Shaping a minibinder for a fungal cupin domain

An aspartate, set beside an arginine in a helix, is the landmark of this site on a cupin type-2 domain-containing protein from Teratosphaeriaceae. All structures and binding effects here are computed estimates, with no experiment behind them.

Target: MGNLMSATRRGSSASKSKGPEAVCLSQSDIKALPKEGYNDRDHGRVSWKTLFSSDRTPTSALTAGIATAPPRREGQPTSFGGHLALHRHAHAEIYFVIKGEGIVNVEMMEHRVQAGSVVFIPGNASHAVRNESLTEELVWHYCFAADSFKDIKYRFAND

Starting binder, 72 residues: LKTRKFKMSGEEAERVERELMERRRRLGRPPPLWMDIYPDEDADDDIYFVHVYELADDEIRFILENFDVELV

Folding the sequences together gives this model.
């Protein structure tokens, strides 16, 4: 067992103890994680799973997770898919789109995305996400330059 | 610029999006228009909440005067 959680720092030359350890999550580990979301529809129809955050995992410097916005339903225009409402936070963020297609708005500029797209969002830039597929979830990993999710103060434009 | 929440039919939401974008183009205002739409689950199937972001005062007035909407 690594002892990174103790108050003691290890010297490099004489230590037998494990140094900092990687945290690896399998697909089944991720499947078992709790699904999070907003109760408030004004903030979005989106869910996510927190993968790394210093208040939940033995990690620092980066907060990361995976988000899912469900597909839109037929019956235009009234069946917009899942979305994350326009908001900002001080920390810069990267989105890595894994599945589906949609639009990421950054500072009121629309960027069409699909599986394989990567979006850098500067700190304090306004941004939003919208799934425009009738059939597929929009799935993306997100990563903040922050130790934990609790350190990230969201400010929604519609508040 | 302001964010406003409206209640309107799906047909009106389509008209607002189209006509406000057209008005912005004619007036030389930069796009894009960004709107969030989700159903009002307590109302008829054809009623939605709509957030329209970064509206100028004259755009709010244009929406209220030319469409069948309710400011929430």
């Amino acid at each position: 067992m690594g002892n990174l959680m103790s108050a003691t720092r290890r010297g490099s030359s004489a230590s037998k103890s494990k140094g900092p350890e990687a945290v690896c999550l399998s697909q089944s580990d991720i499947k078992a994680l709790p699904k999070e979301g907003y109760n408030d529809r004004d903030h979005g129809r989106v869910s996510w799973k927190t993968l790394f955050s210093s208040d939940r995992t033995p990690t620092s410097a980066l907060t990361a997770g995976i988000a899912t916005a469900p597909p839109r339903r037929e019956g235009q225009p009234t069946s917009f898919g899942g979305h994350l409402a326009l908001h900002r936070h001080a920390h810069a963020e990267i989105y890595f789109v894994i599945k589906g297609e949609g639009i990421v708005n950054v500072e009121m500029m629309e960027h069409r995305v699909q599986a394989g797209s990567v979006v850098f969002i500067p700190g304090n830039a306004s941004h939003a996400v919208r799934n425009e597929s009738l059939t597929e979830e929009l799935v993306w990993h997100y990563c903040f330059a922050a130790d934990s999710f609790k350190d990230i103060k969201y400010r929604f434009a519609n508040d | 610029l302001k964010t406003r929440k409206f209640k309107m039919s799906g047909e009106e939401a389509e008209r607002v999006e189209r006509e406000l974008m057209e008005r912005r183009r004619r007036l030389g205002r930069p796009p894009p228009l960004w709107m969030d739409i989700y159903p009002d689950e307590d109302a008829d199937d054809d009623i939605y909440f709509v957030h329209v972001y970064e509206l100028a005062d004259d755009e709010i007035r244009f929406i209220l005067e030319n469409f069948d909407v309710e400011l929430v």

The binder meets the site mainly with three strands. Each trial swaps binder residues in the parent sequence, meaning the best design so far.

1. Problem: Could Gly10 to Ala and His51 to Tyr cost the binder some grip? Solution: No, the predicted grip stays about the same. On strand 3, Tyr51 keeps histidine's contacts with target Asp42 and Asn158 and adds a hydrogen bond to Asp42. Ala10, in helix 1, settles against target Thr78. These additions bring no net gain, and the parent sequence stands.

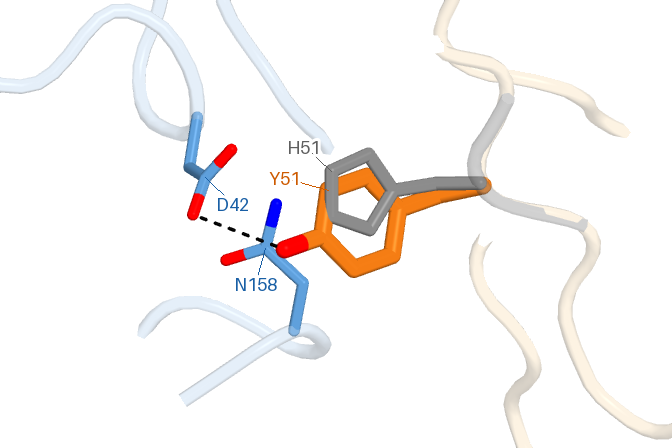
His51 to Tyr beside target Asp42 and Asn158, with the old side chain gray, the new one orange and target residues blue. Only one of the repeated predictions is pictured each time, with dashes for its possible hydrogen bonds; the discussion ignores those that don't recur across predictions.

2. Problem: Is Lys5 to Ser good or bad for binding? Solution: Very bad, by prediction. From strand 1, Lys5 forms a salt bridge with target Asp42. Serine is short and uncharged, and the variant finds no reliable placement, which suggests that the bridge anchors the binder.

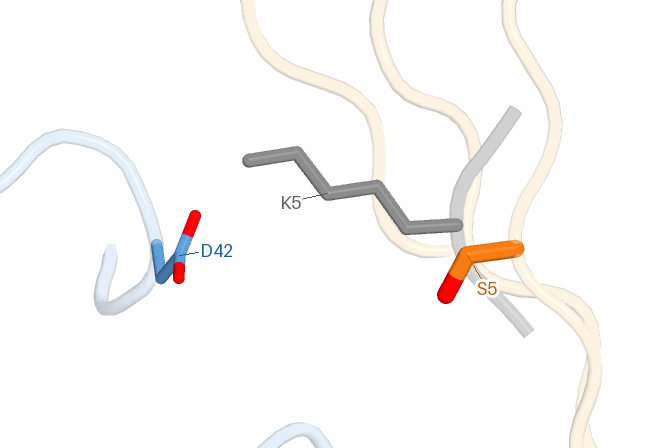
Lys5 to Ser near target Asp42.

3. Problem: Does Asp36 to Tyr give the target a stronger partner? Solution: No, a much weaker one is predicted. Asp36, on strand 2, rests against target His83. With tyrosine there, no convincing complex emerges, perhaps because the ring is too bulky for this spot.

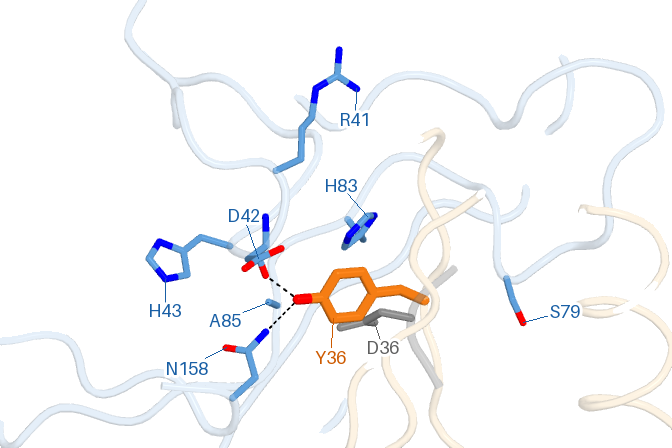
Asp36 to Tyr among target Arg41, Asp42, His43, Ser79, His83, Ala85 and Asn158.

4. Problem: Which way, if any, do Met21 to Gln, Pro32 to Ser, Glu41 to Asp and His51 to Tyr move binding? Solution: Predicted binding stays put, and so does the parent sequence. Ser32 trades loop contacts with target Met108 and Glu110 for a hydrogen bond to the Met108 backbone. Binder Asp41 preserves the salt bridge with target Arg41, and Tyr51 again bonds to target Asp42. Position 21 has no lasting contact either way.

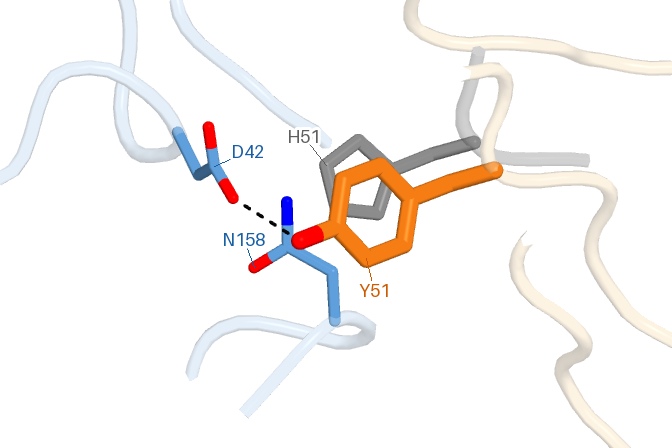
His51 to Tyr with target Asp42 and Asn158.

5. Problem: Could His51 to Asn weaken the binder's hold? Solution: No, the modelled hold tightens, and this becomes the parent sequence. Asn51 donates a hydrogen bond to target Asp42 and still touches target Asn158, while binder Tyr48 gains contact with target Phe80. Tyrosine at 51 makes that bond too, so the amide's compact size may matter.

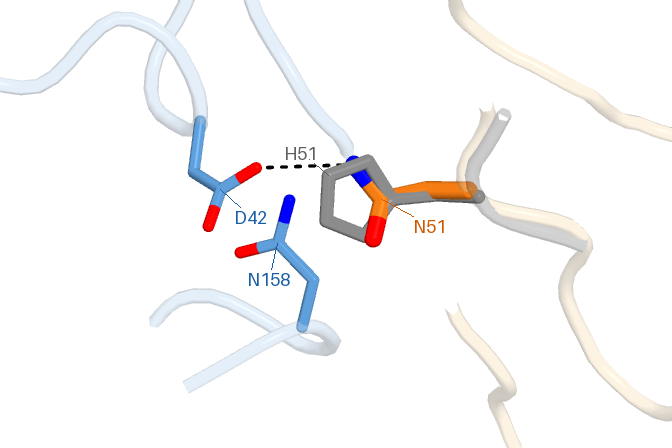
His51 to Asn beside target Asp42 and Asn158.

6. Problem: Good or bad for binding: Glu17 to Thr with Tyr38 to Glu? Solution: Bad, by a wide predicted margin. In the parent sequence, Glu17 hydrogen-bonds to target Ser79, and Tyr38 on strand 2 lies against target Arg41 and Asp42, bonding to the latter. The variant has no dependable bound position. Acid facing acid may be responsible, though neither swap is isolated.

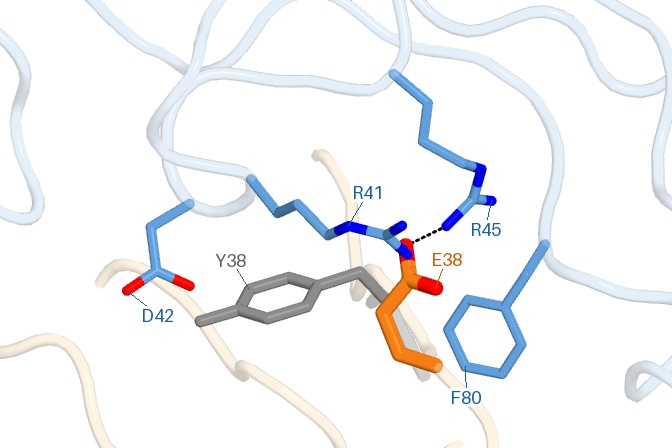
Tyr38 to Glu near target Arg41, Asp42, Arg45 and Phe80.

7. Problem: Do Pro32 to Gln and Ile37 to Met make a stronger partner? Solution: Yes, a stronger one is predicted, and both carry forward. Gln32 gives up proline's contact with target Glu110 and only grazes target Met108. Met37, on strand 2, meets target Pro77, Ser79 and Phe80 just as isoleucine does. The contacts leave the gain unexplained.

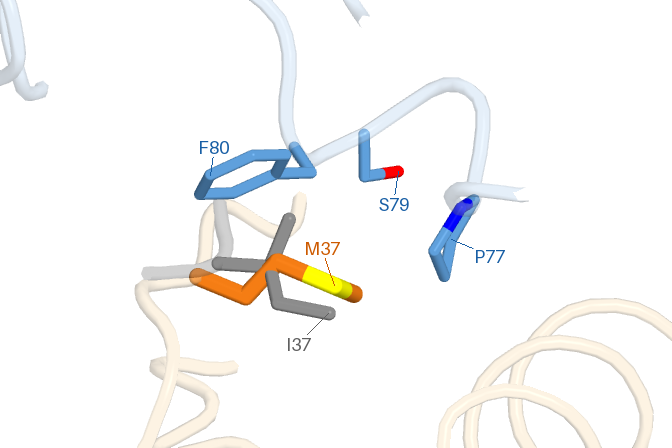
Ile37 to Met beside target Pro77, Ser79 and Phe80.

8. Problem: In what direction do Thr3 to Lys and Tyr53 to Ala shift binding? Solution: Downward, in the model. Lys3 stays against target Ala157 and Asn158, moving its hydrogen bond from the first backbone to the second. Tyr53, on strand 3, contacts both residues and target Leu86 and bonds to Asn158, whereas alanine merely brushes Leu86. The missing ring is the likelier cause, though the swaps come together.

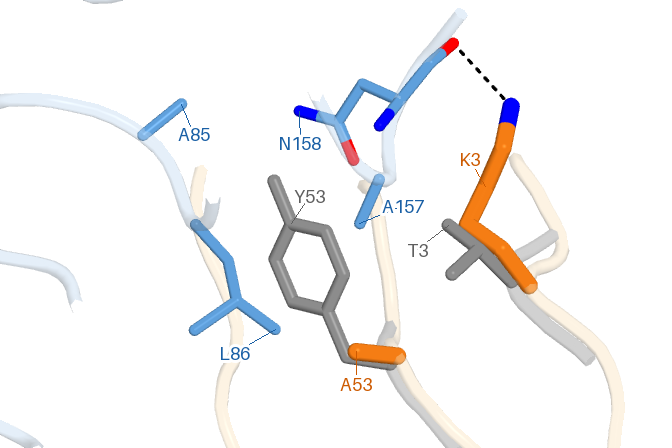
Thr3 to Lys and Tyr53 to Ala near target Ala85, Leu86, Ala157 and Asn158.

9. Problem: Could Lys7 to Arg cost any grip? Solution: No, the computed grip is much as before. Neither side chain at this strand 1 position keeps contact with the target, and the charge is conserved. The parent sequence is unchanged.

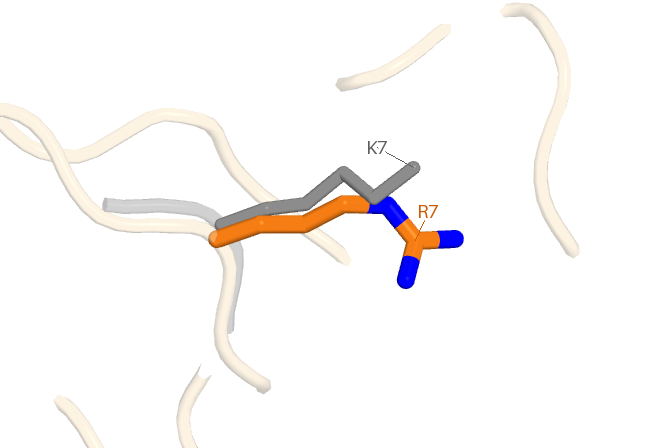
Lys7 to Arg, with no target residue near enough to draw.

10. Problem: Are Lys5 to Thr and Tyr48 to Lys good or bad for binding? Solution: The prediction is very bad. The swaps remove the salt bridge to target Asp42 and the strand 3 ring that lies against target Pro77 and Phe80, and no trustworthy placement remains. Trial 2 suggests that losing Lys5 could suffice.

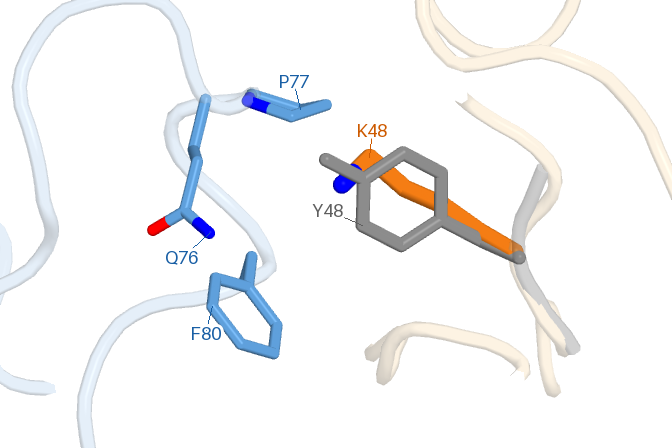
Tyr48 to Lys, overlaid on the parent sequence's pose, near target Gln76, Pro77 and Phe80.

11. Problem: Do Lys7 to Arg, Glu11 to Ala, Gln32 to Arg and Met37 to Ser give the target a stronger partner? Solution: Yes, by prediction, and all four enter the parent sequence. Positions 7 and 11 still lack steady contacts, while Arg32 reaches target Met109. Ser37 replaces methionine's packing with hydrogen bonds to target Ser79, including one between backbones, and to the backbone of target Phe80. A small hydroxyl plausibly lets the strand draw close, but the credit cannot be divided.

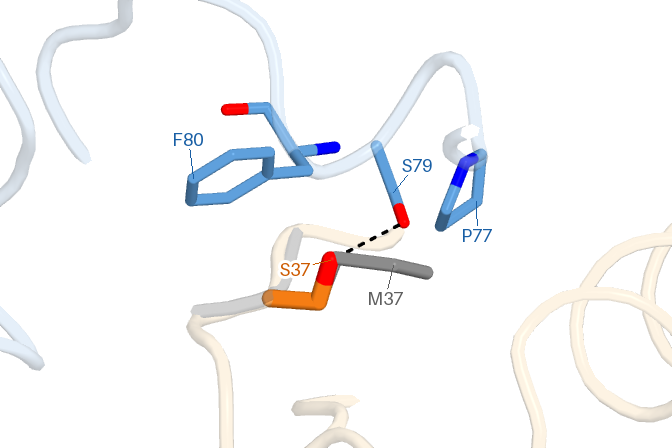
Met37 to Ser beside target Pro77, Ser79 and Phe80.

12. Problem: Which way does Asn51 to Asp move binding? Solution: Predicted binding falls. Aspartate bonds to target Asn158 but cannot donate to target Asp42 as the amide does. Binder Lys5 also loses its salt bridge to Asp42, so the added negative charge probably disturbs this cluster.

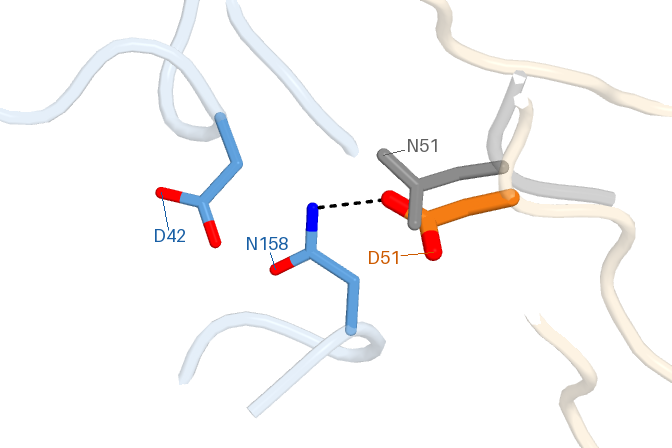
Asn51 to Asp with target Asp42 and Asn158.

13. Problem: Could Tyr38 to Asp loosen the grip? Solution: Yes, the modelled grip loosens sharply. Asp38 gains a salt bridge with target Arg41 but loses tyrosine's contact with target Asp42, and binder Tyr53 drops its bond to target Asn158. A charge pair apparently cannot replace a neutral ring spanning both helix residues.

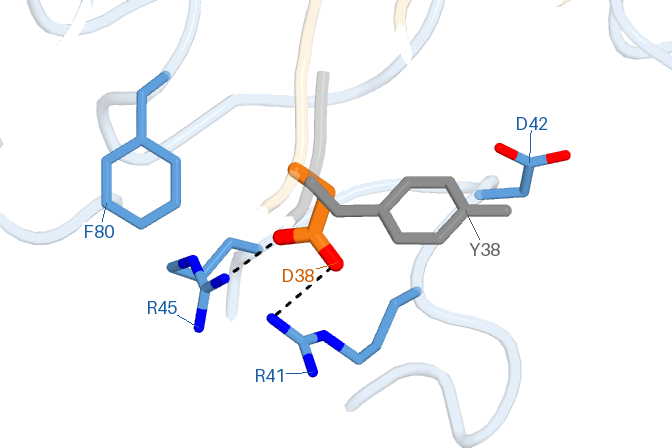
Tyr38 to Asp near target Arg41, Asp42, Arg45 and Phe80.

14. Problem: Good or bad for binding: Asp36 to Leu? Solution: Bad, with a large predicted loss. Leucine keeps the contact with target His83 and adds target Ala85 and Arg130, but binder Thr3 loses its bond to target Ala157 and binder Tyr53 its packing against target Asn158. As with tyrosine, extra bulk or the lost charge may unsettle the fit.

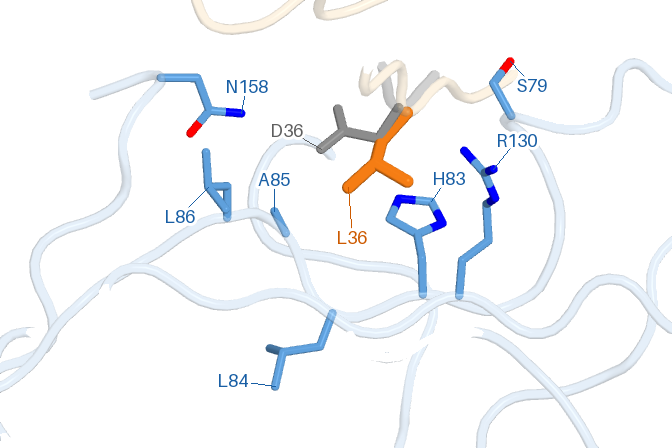
Asp36 to Leu among target Ser79, His83, Leu84, Ala85, Leu86, Arg130 and Asn158.

15. Problem: Do Leu33 to Phe and Asn51 to Lys yield a stronger partner? Solution: No, a far weaker one is expected. Loop position 33 only skims target Met108 and Glu110 either way. Lys51 bonds to the backbone of target Asp42 without forming a salt bridge, and leaves target Asn158, as does binder Thr3. Lysine may fit poorly here, although Phe33 could contribute.

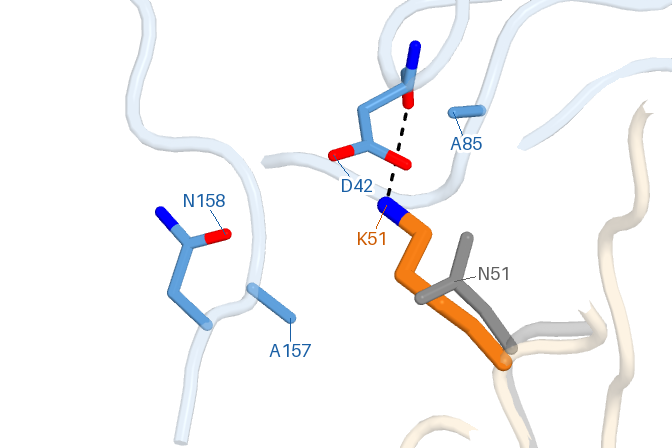
Asn51 to Lys near target Asp42, Ala85, Ala157 and Asn158.

16. Problem: Where do Lys5 to Ala, Glu14 to Lys, Glu17 to Ile and Glu54 to Leu take binding? Solution: Steeply downward, by prediction, with no credible bound arrangement. In the parent sequence, Glu14 touches target Pro77, Glu54 touches target Met108, and Glu17 has no steady partner. The loss of Lys5's bridge to target Asp42 again could be enough.

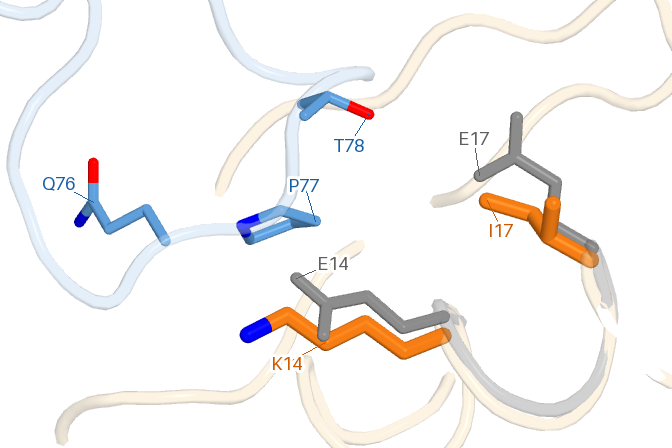
Glu14 to Lys and Glu17 to Ile, overlaid on the parent sequence's pose, near target Gln76, Pro77 and Thr78.

17. Problem: Could Glu14 to Asp, Asp36 to Asn, Tyr48 to His and Tyr53 to His cost some grip? Solution: Yes, much of the predicted grip goes. Asp14 adds a bond to the target's Thr78 backbone, and Asn36 still meets target His83. His48 bonds to target Gln76 but leaves Phe80, while His53 retains only target Leu86. The smaller rings may cover too little, though no swap is isolated.

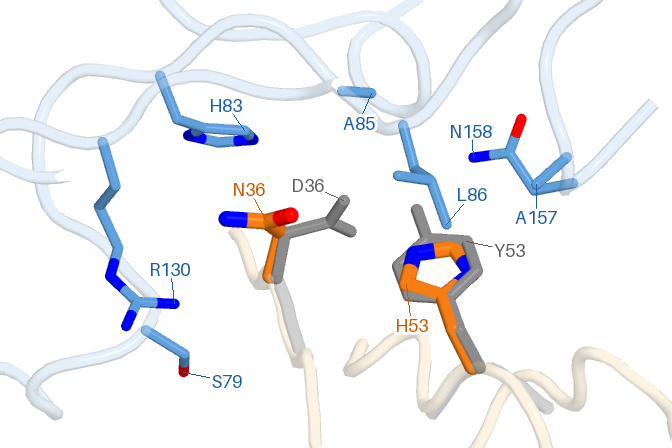
Tyr53 to His and Asp36 to Asn among target Ser79, His83, Ala85, Leu86, Arg130, Ala157 and Asn158.

18. Problem: Is Pro39 to Phe good or bad for binding? Solution: Neither, according to the model. Pro39, on strand 2, rests against target Phe80, whereas phenylalanine makes only glancing contact with target Arg41 and Arg73. That proline contact seems dispensable, and the parent sequence stays.

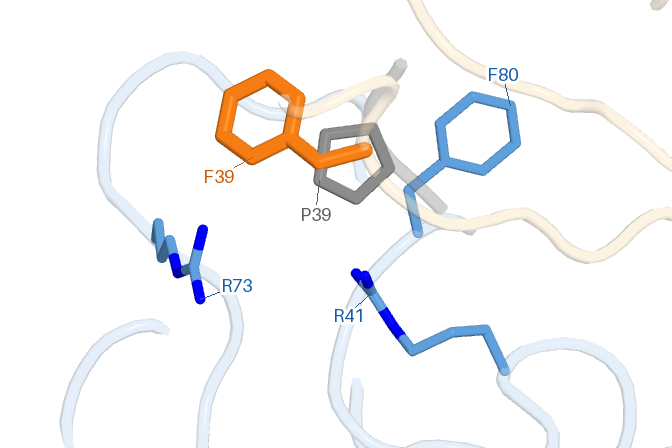
Pro39 to Phe near target Arg41, Arg73 and Phe80.

The best design comes from trial 11 and is predicted to bind far better than the start, with a confidently modelled interface. It carries Lys7 to Arg, Glu11 to Ala, Pro32 to Arg, Ile37 to Ser and His51 to Asn.

Final binder: LKTRKFRMSGAEAERVERELMERRRRLGRPPRLWMDSYPDEDADDDIYFVNVYELADDEIRFILENFDVELV

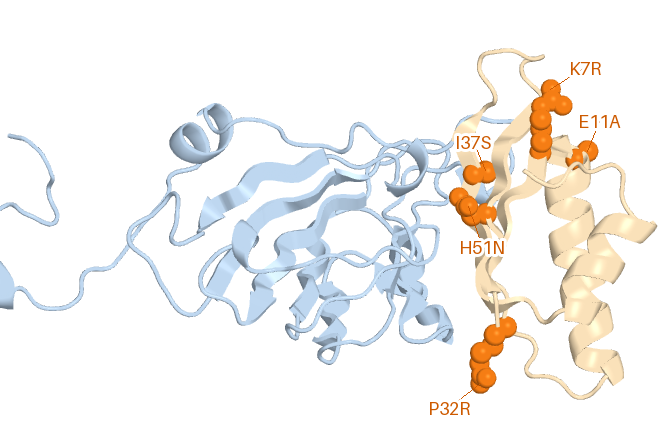
The whole final complex, with the target pale blue, the binder pale orange and side chains that differ from the start as orange spheres.

The predictions favor three binder side chains around target Asp42: a long positive one at 5, a neutral aromatic at 38 and a compact hydrogen-bond donor at 51. They favor keeping aspartate at 36 against target His83 and, less conclusively, serine at 37 by target Ser79 and tyrosines at 48 and 53, against target Phe80 and Asn158 respectively. Binder Trp34 spans the target patch around Ile103, Met108 and Arg130, but no trial swaps it. The changes they disfavor are small neutral residues at 5, acids at 38 or 51, bulky hydrophobic residues at 36 and, tentatively, lysine at 51.